The nanobody in this study covers a mostly helical surface of an HPr family phosphocarrier protein from Ferrimonas aestuarii, where nonpolar side chains lie among acidic and other polar ones.

Target sequence: MSLTRRLKVVNRLGLHARAATRLAQVANSFDAEIEVSHGDQQASANSVLALLMLQTCQGEEVEVHCSGEQAEQAMDAITTLFSSRFDEED

Starting nanobody: QVQLQESGGGLVQAGGSLRLSCAASGRTSSILTMGWFRQAPGKEREFVAAIQFIFERTYDADSVKGRFAISRDNAKNTVYLQMNSLKPEDTAVYYCAASEYVSGVADEERYAYWGQGTQVTVSS

Structure prediction before any mutation:
């Protein structure tokens, strides 16, 4: 199964080290392959360094692609993480 | 392939406390949210509280805020509902439920697995 969704980065610091680490941790919880794209760049959600190289700031959108056995559950969790500002207050 | 077993219900006087437990067994690794719902006689089943496993967040209905608290024992795959300052209006069958999703914690349709329910009766 394969799902794609555009998600907005709403936390003030954007996809910085803590946010990228949290995303990678959540992504690793699922039997799914998860890829995040920003512009012409792509990153596996399992790689904090690749995520940081996307250089995504507050207000920007990324495209998230999930495939595999738990693609729906993974997308649901990642969407929740983005909308909750990666558990950051701002 | 997930089984939920509630315990801890019973009769209690108004102002009293009860602690409900829900033990999950089977393929529990797929569970991401557990929650409690209740149904009073003649009413629709309503959301009481939920806990998200990955985010470790808790949610509770306005009617029970400050009186009920949901918690989890990770080692036992068990979720608890501590009910304090009980009122006759809390009388209901309480159901434990589990979901493979983190969103929609108050939406019954998110929960694929349900216990048989445990009766809580609060006398005036």
């Amino acid at each position: 199964m394969s799902l794609t969704r555009r998600l907005k980065v709403v936390n003030r610091l954007g996809l910085h080290a803590r946010a990228a680490t949290r995303l990678a941790q959540v992504a690793n919880s699922f039997d799914a392959e998860i890829e995040v794209s920003h512009g012409d760049q792509q990153a596996s959600a399992n790689s904090v360094l690749a995520l940081l190289m996307l250089q995504t700031c507050q207000g920007e959108e990324v495209e998230v692609h999930c495939s595999g056995e738990q693609a729906e559950q993974a997308m649901d969790a990642i969407t929740t993480l983005f909308s909750s500002r990666f558990d950051e207050e701002d | 392939q997930v089984q939920l077993q509630e315990s801890g219900g019973g009769l209690v006087q108004a102002g009293g406390s009860l602690r409900l437990s829900c033990a999950a067994s089977g393929r529990t690794s797929s569970i991401l949210t557990m929650g409690w719902f209740r149904q009073a006689p003649g009413k629709e089943r309503e959301f009481v509280a939920a806990i998200q496993f990955i985010f470790e967040r808790t949610y509770d209905a306005d009617s029970v805020k400050g009186r009920f608290a949901i918690s989890r024992d990770n080692a036992k795959n068990t979720v608890y509902l501590q009910m304090n300052s009980l009122k006759p209006e809390d009388t209901a069958v309480y159901y434990c439920a589990a979901s493979e999703y983190v969103s929609g914690v108050a939406d019954e349709e998110r929960y694929a697995y349900w216990g048989q329910g445990t009766q809580v009766t609060v006398s005036s």

Residues are numbered sequentially along each chain, without an antibody numbering scheme. All structures here are models, and every effect on binding is computed rather than measured.

All three binding loops reach the target. CDR1 meets its Phe30, CDR2 spans its Arg22, Thr80 and Asp87, and CDR3 gathers around its Asp76. Each candidate makes substitutions in the working design, the best nanobody so far, and is compared with it.

## Candidate 1: position 55

Changing phenylalanine 55 to leucine in CDR2 is predicted to weaken binding sharply. The ring rests against the target's Thr80 and Leu81, whereas the leucine variant has no reliably modeled placement. A smaller side chain may cover this patch too poorly in the starting background.

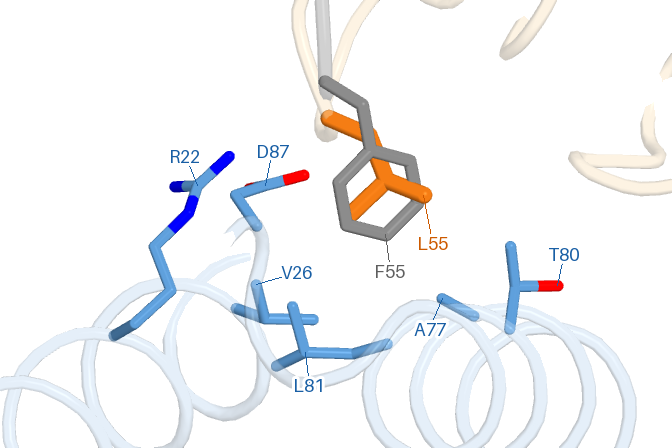
Phenylalanine 55 to leucine, with the old side chain in gray, the new one in orange and target residues, including Thr80 and Leu81, in blue. Only one of the repeated predictions is pictured each time, with dashes for its possible hydrogen bonds; only those that persist from model to model count as bonds in the text.

## Candidate 2: position 55

With phenylalanine 55 to glutamate, computed binding goes far down. No dependable complex emerges, plausibly because a charge is costly to bury against the target's Thr80 and Leu81.

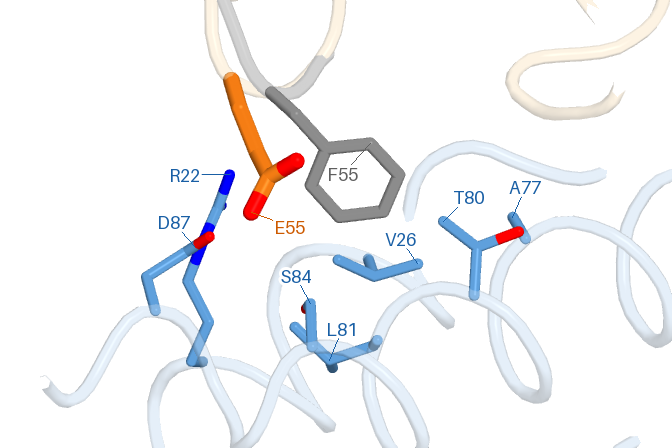
Phenylalanine 55 to glutamate, overlaid on the earlier pose near target Thr80, Leu81 and Asp87.

## Candidate 3: position 32

Changing leucine 32 to serine in CDR1 is predicted to improve binding. Leucine lies against the target's Phe30, which serine only grazes, while the binder's Ile54 gains contact with target Ser29. The smaller, polar residue may let the neighboring loop settle differently. Ser32 enters the working design.

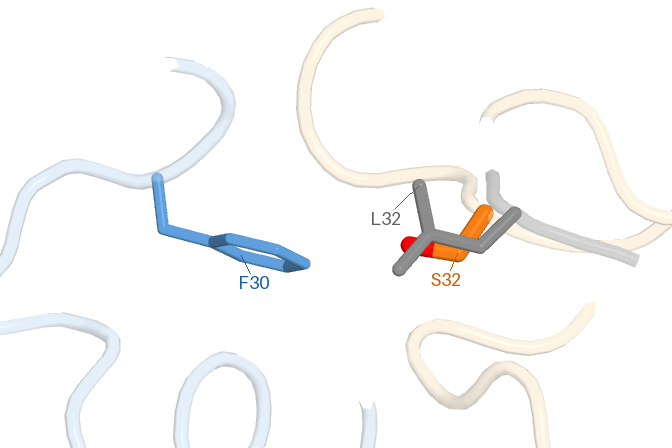
Leucine 32 to serine beside target Phe30.

## Candidate 4: positions 30, 101 and 103

Together, serine 30 to methionine, tyrosine 101 to lysine and serine 103 to alanine are predicted to impair binding severely. The binder's Ser30 only brushes target Gln70, but in CDR3, Tyr101 and Ser103 hydrogen-bond to target Glu72 and Asp76, respectively. Losing those hydroxyls could explain the variant's uncertain placement, though the effects cannot be separated.

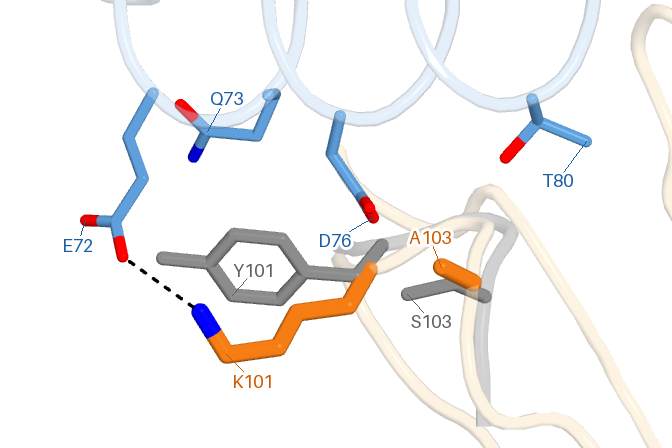
Tyrosine 101 to lysine and serine 103 to alanine near target Glu72, Gln73 and Asp76.

## Candidate 5: position 32

Computed binding goes down on changing serine 32 to alanine. The faint contact with target Phe30 disappears, as does the hydrogen bond from the binder's Arg57 to target Ser84. This suggests that serine offers something beyond small size, perhaps through its hydroxyl, and Ser32 stays.

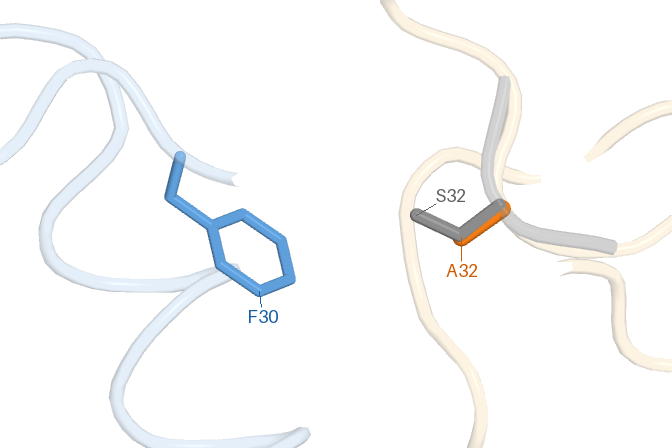
Serine 32 to alanine beside target Phe30.

## Candidate 6: position 57

Changing arginine 57 to glycine in CDR2 is predicted to weaken binding greatly. Arginine hydrogen-bonds to the target's Ser84 and forms a salt bridge, a pairing of opposite charges, with its Asp87. Glycine has no side chain for either job and may also loosen the loop. The modeled complex becomes unreliable.

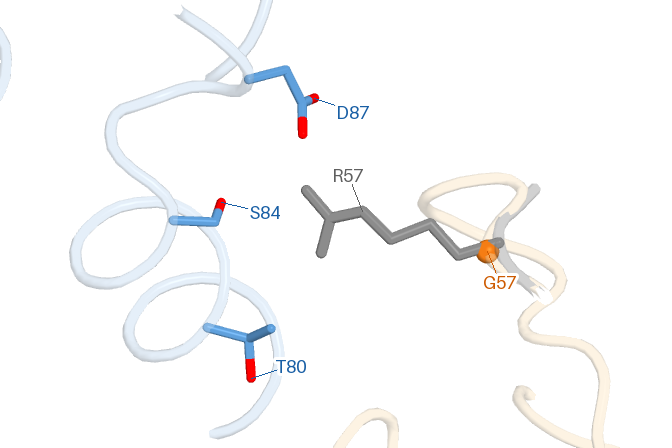
Arginine 57 to glycine, superimposed on the earlier pose beside target Ser84 and Asp87.

## Candidate 7: positions 55, 56 and 101

Combining phenylalanine 55 to leucine, glutamate 56 to glycine and tyrosine 101 to leucine sends computed binding steeply down. The binder's Leu55 keeps target Thr80 but loses Leu81, and its Leu101 gives up the hydrogen bond to target Glu72 and the packing against Gln73. Binder Val102 also loses target Thr80, while position 56 has no stable contact before or after. Thinner packing across both loops is a likely cause.

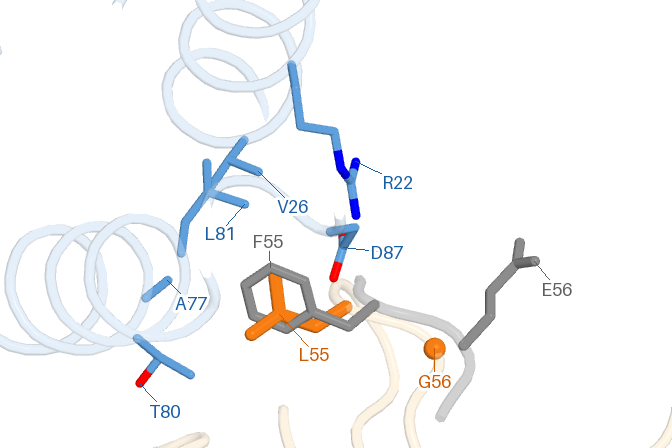
Phenylalanine 55 to leucine and glutamate 56 to glycine, with target Arg22, Thr80 and Leu81.

## Candidate 8: positions 29, 55 and 103

Serine 29 to arginine, phenylalanine 55 to leucine and serine 103 to glycine are jointly predicted to impair binding greatly. The binder's Ser29 has no lasting contact to lose, but its Phe55 covers target Thr80 and Leu81, and its Ser103 bonds to target Asp76. Disturbing both sites may be why no convincing complex forms.

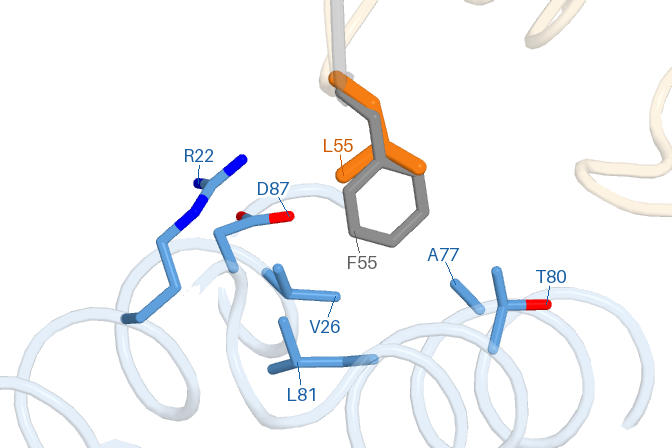
Phenylalanine 55 to leucine, overlaid on the earlier pose near target Thr80 and Leu81.

## Candidate 9: positions 54, 100 and 101

With isoleucine 54 to valine, glutamate 100 to aspartate and tyrosine 101 to phenylalanine, computed binding goes down. Binder Val54 touches target Val26 instead of Ser29 and Phe30, and lacks the backbone hydrogen bond to target Arg22. The shorter Asp100 loses glutamate's hydrogen bond to target Gln73. The new Phe101 preserves the ring's packing but cannot hydrogen-bond to target Glu72. Any of these losses could contribute.

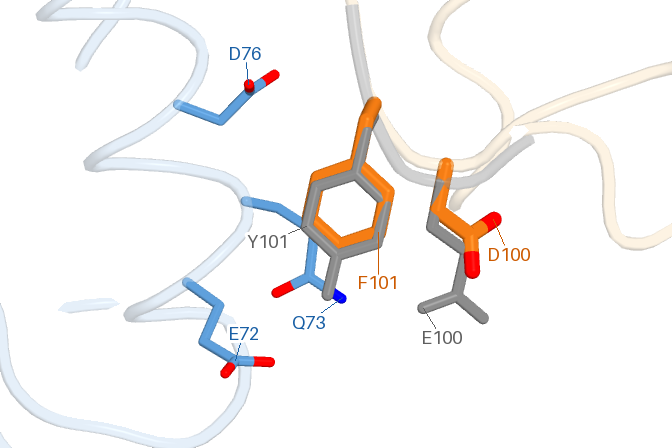
Tyrosine 101 to phenylalanine and glutamate 100 to aspartate near target Glu72, Gln73 and Asp76.

## Candidate 10: position 55

Changing phenylalanine 55 to threonine is predicted to weaken binding drastically. The nanobody's placement becomes uncertain, probably because a short, polar side chain cannot replace the ring against target Thr80 and Leu81.

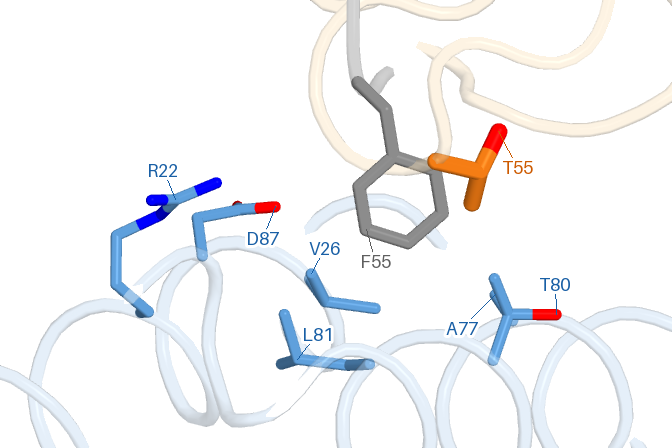
Phenylalanine 55 to threonine near target Val26, Thr80 and Leu81.

## Candidate 11: positions 34, 55 and 108

Methionine 34 to valine, phenylalanine 55 to leucine and glutamate 108 to leucine leave computed binding about level. Binder positions 34 in CDR1 and 108 in CDR3 make no persistent contact in either form. The new Leu55 loses target Leu81 but keeps Thr80 and adds a backbone hydrogen bond to target Arg22, which may compensate. Leucine's effect thus seems to depend on the surrounding sequence. The working design is unchanged.

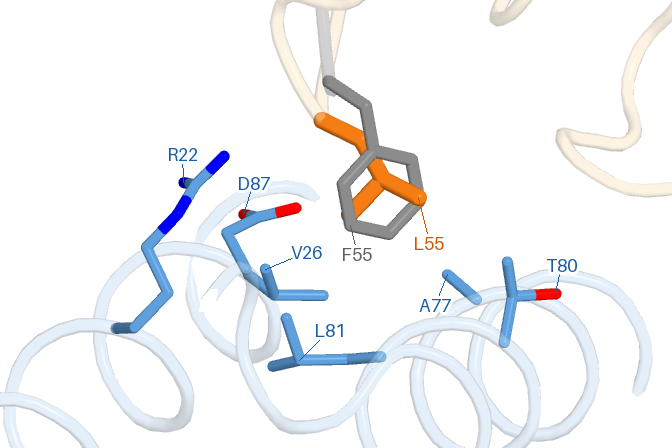
Phenylalanine 55 to leucine with target Arg22, Thr80 and Leu81.

## Candidate 12: positions 57, 101 and 102

Computed binding goes far down with arginine 57 to glutamate, tyrosine 101 to serine and valine 102 to leucine. There is no trustworthy complex to inspect, but each substitution has a plausible cost. Glutamate would face target Asp87 with a like charge, serine removes the ring lying on target Glu72, Gln73 and Asp76, and leucine may crowd target Ala77 and Thr80.

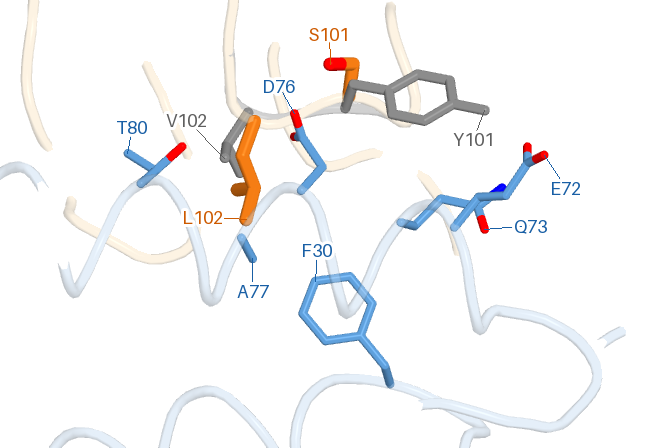
Valine 102 to leucine and tyrosine 101 to serine, placed on the earlier pose near target Glu72, Asp76 and Ala77.

## Candidate 13: position 52

Changing glutamine 52 to aspartate in CDR2 is predicted to strengthen binding. Neither residue makes a sustained contact with the target, and the binder's Ile54 even loses its packing against target Ser29, so the contacts do not explain the gain. Asp52 joins Ser32 in the working design.

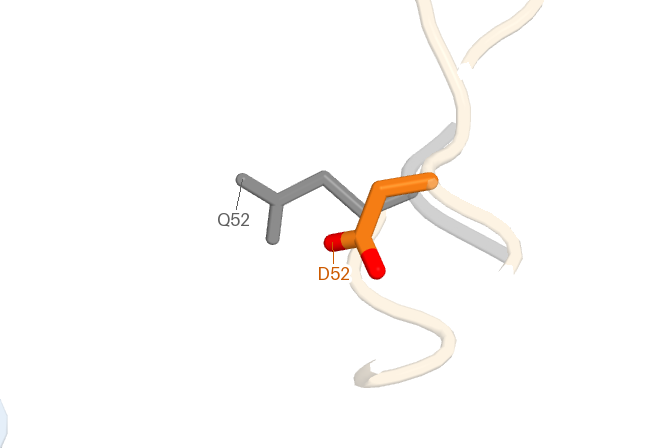
Glutamine 52 to aspartate, with no target residue near enough to draw.

## Candidate 14: position 102

The substitution of valine 102 to glutamate is predicted to impair binding severely. Valine nestles against the target's Asp76, Ala77 and Thr80, with its backbone hydrogen-bonded to that aspartate. Glutamate would push a longer, negative side chain toward an acidic residue, which may explain why the variant finds no clear placement.

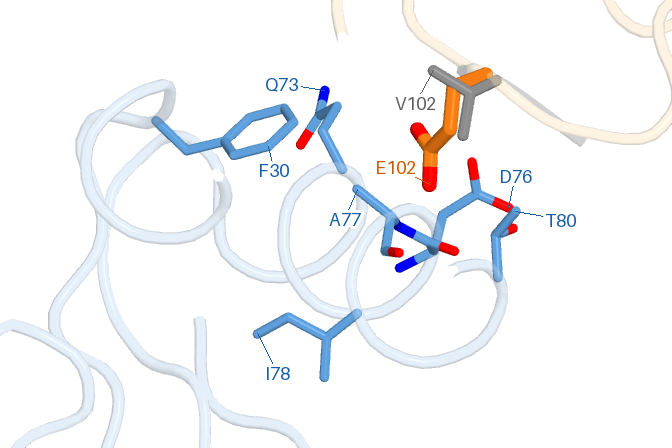
Valine 102 to glutamate, overlaid on the earlier pose beside target Asp76, Ala77 and Thr80.

## Candidate 15: positions 32, 55 and 103

Serine 32 to methionine, phenylalanine 55 to valine and serine 103 to leucine bring computed binding sharply down. Methionine restores bulk near target Phe30, valine shrinks a side chain that now covers target Val26, Thr80 and Leu81, and leucine removes a hydroxyl bonded to target Asp76. All could matter, but the model is too uncertain to show new contacts.

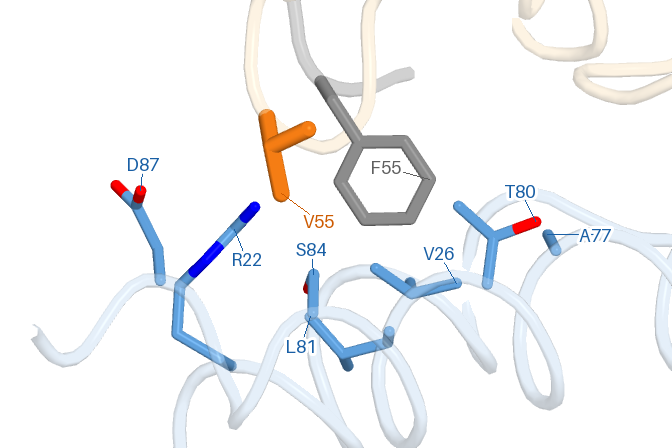
Phenylalanine 55 to valine near target Val26, Thr80 and Leu81.

## Candidate 16: positions 55, 58 and 101

Together, phenylalanine 55 to leucine, threonine 58 to lysine and tyrosine 101 to phenylalanine are predicted to improve binding. The binder's Leu55 loses target Val26 but holds both Thr80 and Leu81. The backbone hydrogen bond to target Arg22 passes to it from binder Ile54, which regains target Ser29. The new Phe101 still lies on target Glu72, Gln73 and Asp76, without tyrosine's hydrogen bond.

Binder position 58 has no stable contact either way, although lysine's charge might complement this acidic surface from a distance. No single substitution can take the credit, and all three enter the working design.

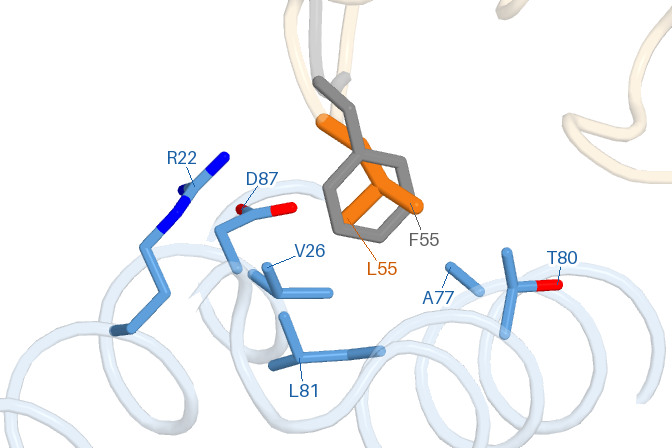
Phenylalanine 55 to leucine with target Arg22, Val26, Thr80 and Leu81.

## Candidate 17: positions 30, 102 and 110

Combining serine 30 to methionine, valine 102 to isoleucine and arginine 110 to tyrosine is predicted to weaken binding greatly. Methionine replaces a residue that skims target Gln70, isoleucine adds bulk against target Ala77 and Thr80, and tyrosine removes a salt bridge to target Asp76. With no reliable complex, their shares of the loss are unclear.

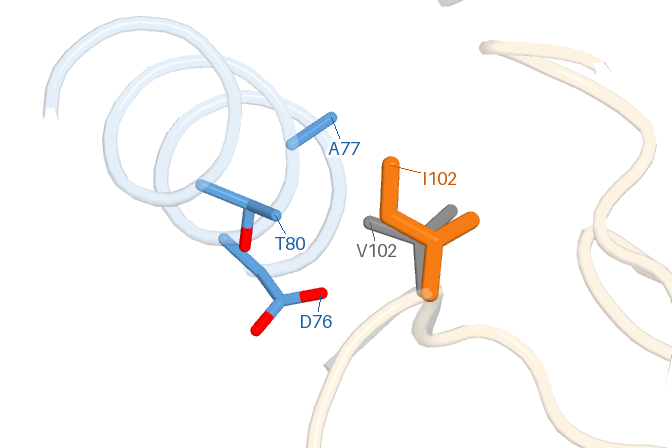
Valine 102 to isoleucine, superimposed on the earlier pose near target Asp76, Ala77 and Thr80.

## Candidate 18: position 110

On its own, arginine 110 to tyrosine in CDR3 takes computed binding far down. A neutral ring cannot replace the salt bridge to target Asp76, and the nanobody has no convincing placement. The charge pair appears important, and its loss could suffice to explain the previous candidate.

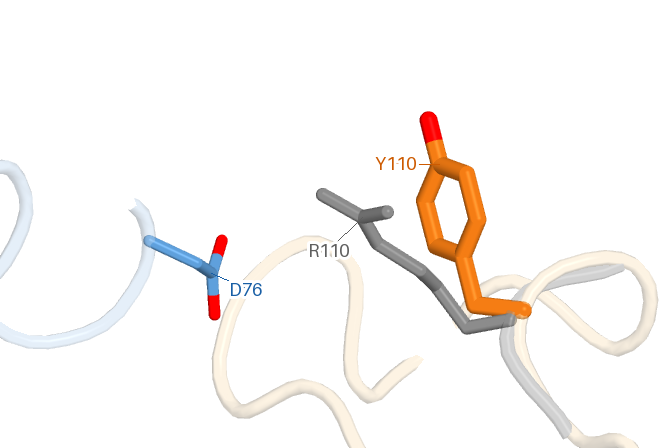
Arginine 110 to tyrosine, overlaid on the earlier pose beside target Asp76.

## The resulting design

Candidate 16 is the best overall, with a confidently modeled interface and computed binding far above the start. It carries leucine 32 to serine, glutamine 52 to aspartate, phenylalanine 55 to leucine, threonine 58 to lysine and tyrosine 101 to phenylalanine.

Final sequence: QVQLQESGGGLVQAGGSLRLSCAASGRTSSISTMGWFRQAPGKEREFVAAIDFILERKYDADSVKGRFAISRDNAKNTVYLQMNSLKPEDTAVYYCAASEFVSGVADEERYAYWGQGTQVTVSS

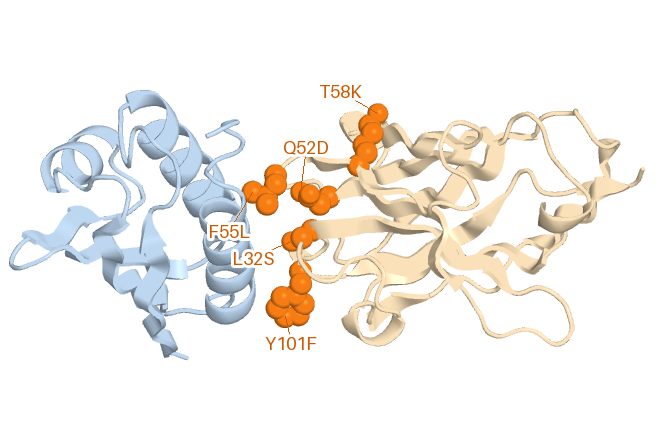
The whole final complex, with the target in pale blue, the binder in pale orange and side chains that differ from the start as orange spheres.

## What this target wants from a binder

The predictions favor positive side chains opposite the target's aspartates: binder Arg57 for Asp87, and binder Arg110 for Asp76. Around target Asp76, they also favor a CDR3 with an aromatic ring at 101, whose hydroxyl is dispensable, a compact nonpolar valine at 102 and a hydrogen-bonding serine at 103. Binder Glu100 adds a bond to target Gln73. The evidence for positions 100, 101 and 103 comes only from combined substitutions.

In CDR2, the favored design sets nonpolar Ile54 against target Val26, Ser29 and Phe30, and a sizable hydrophobic residue at 55 against target Thr80 and Leu81. Phenylalanine serves there, while leucine does so only in some backgrounds, where its backbone also bonds to target Arg22. Binder Ser32 and Asp52 each raise computed binding with little or no direct contact.

The predictions argue against removing either arginine, placing a negative charge at binder position 55 or 102, or putting a short polar side chain at 55.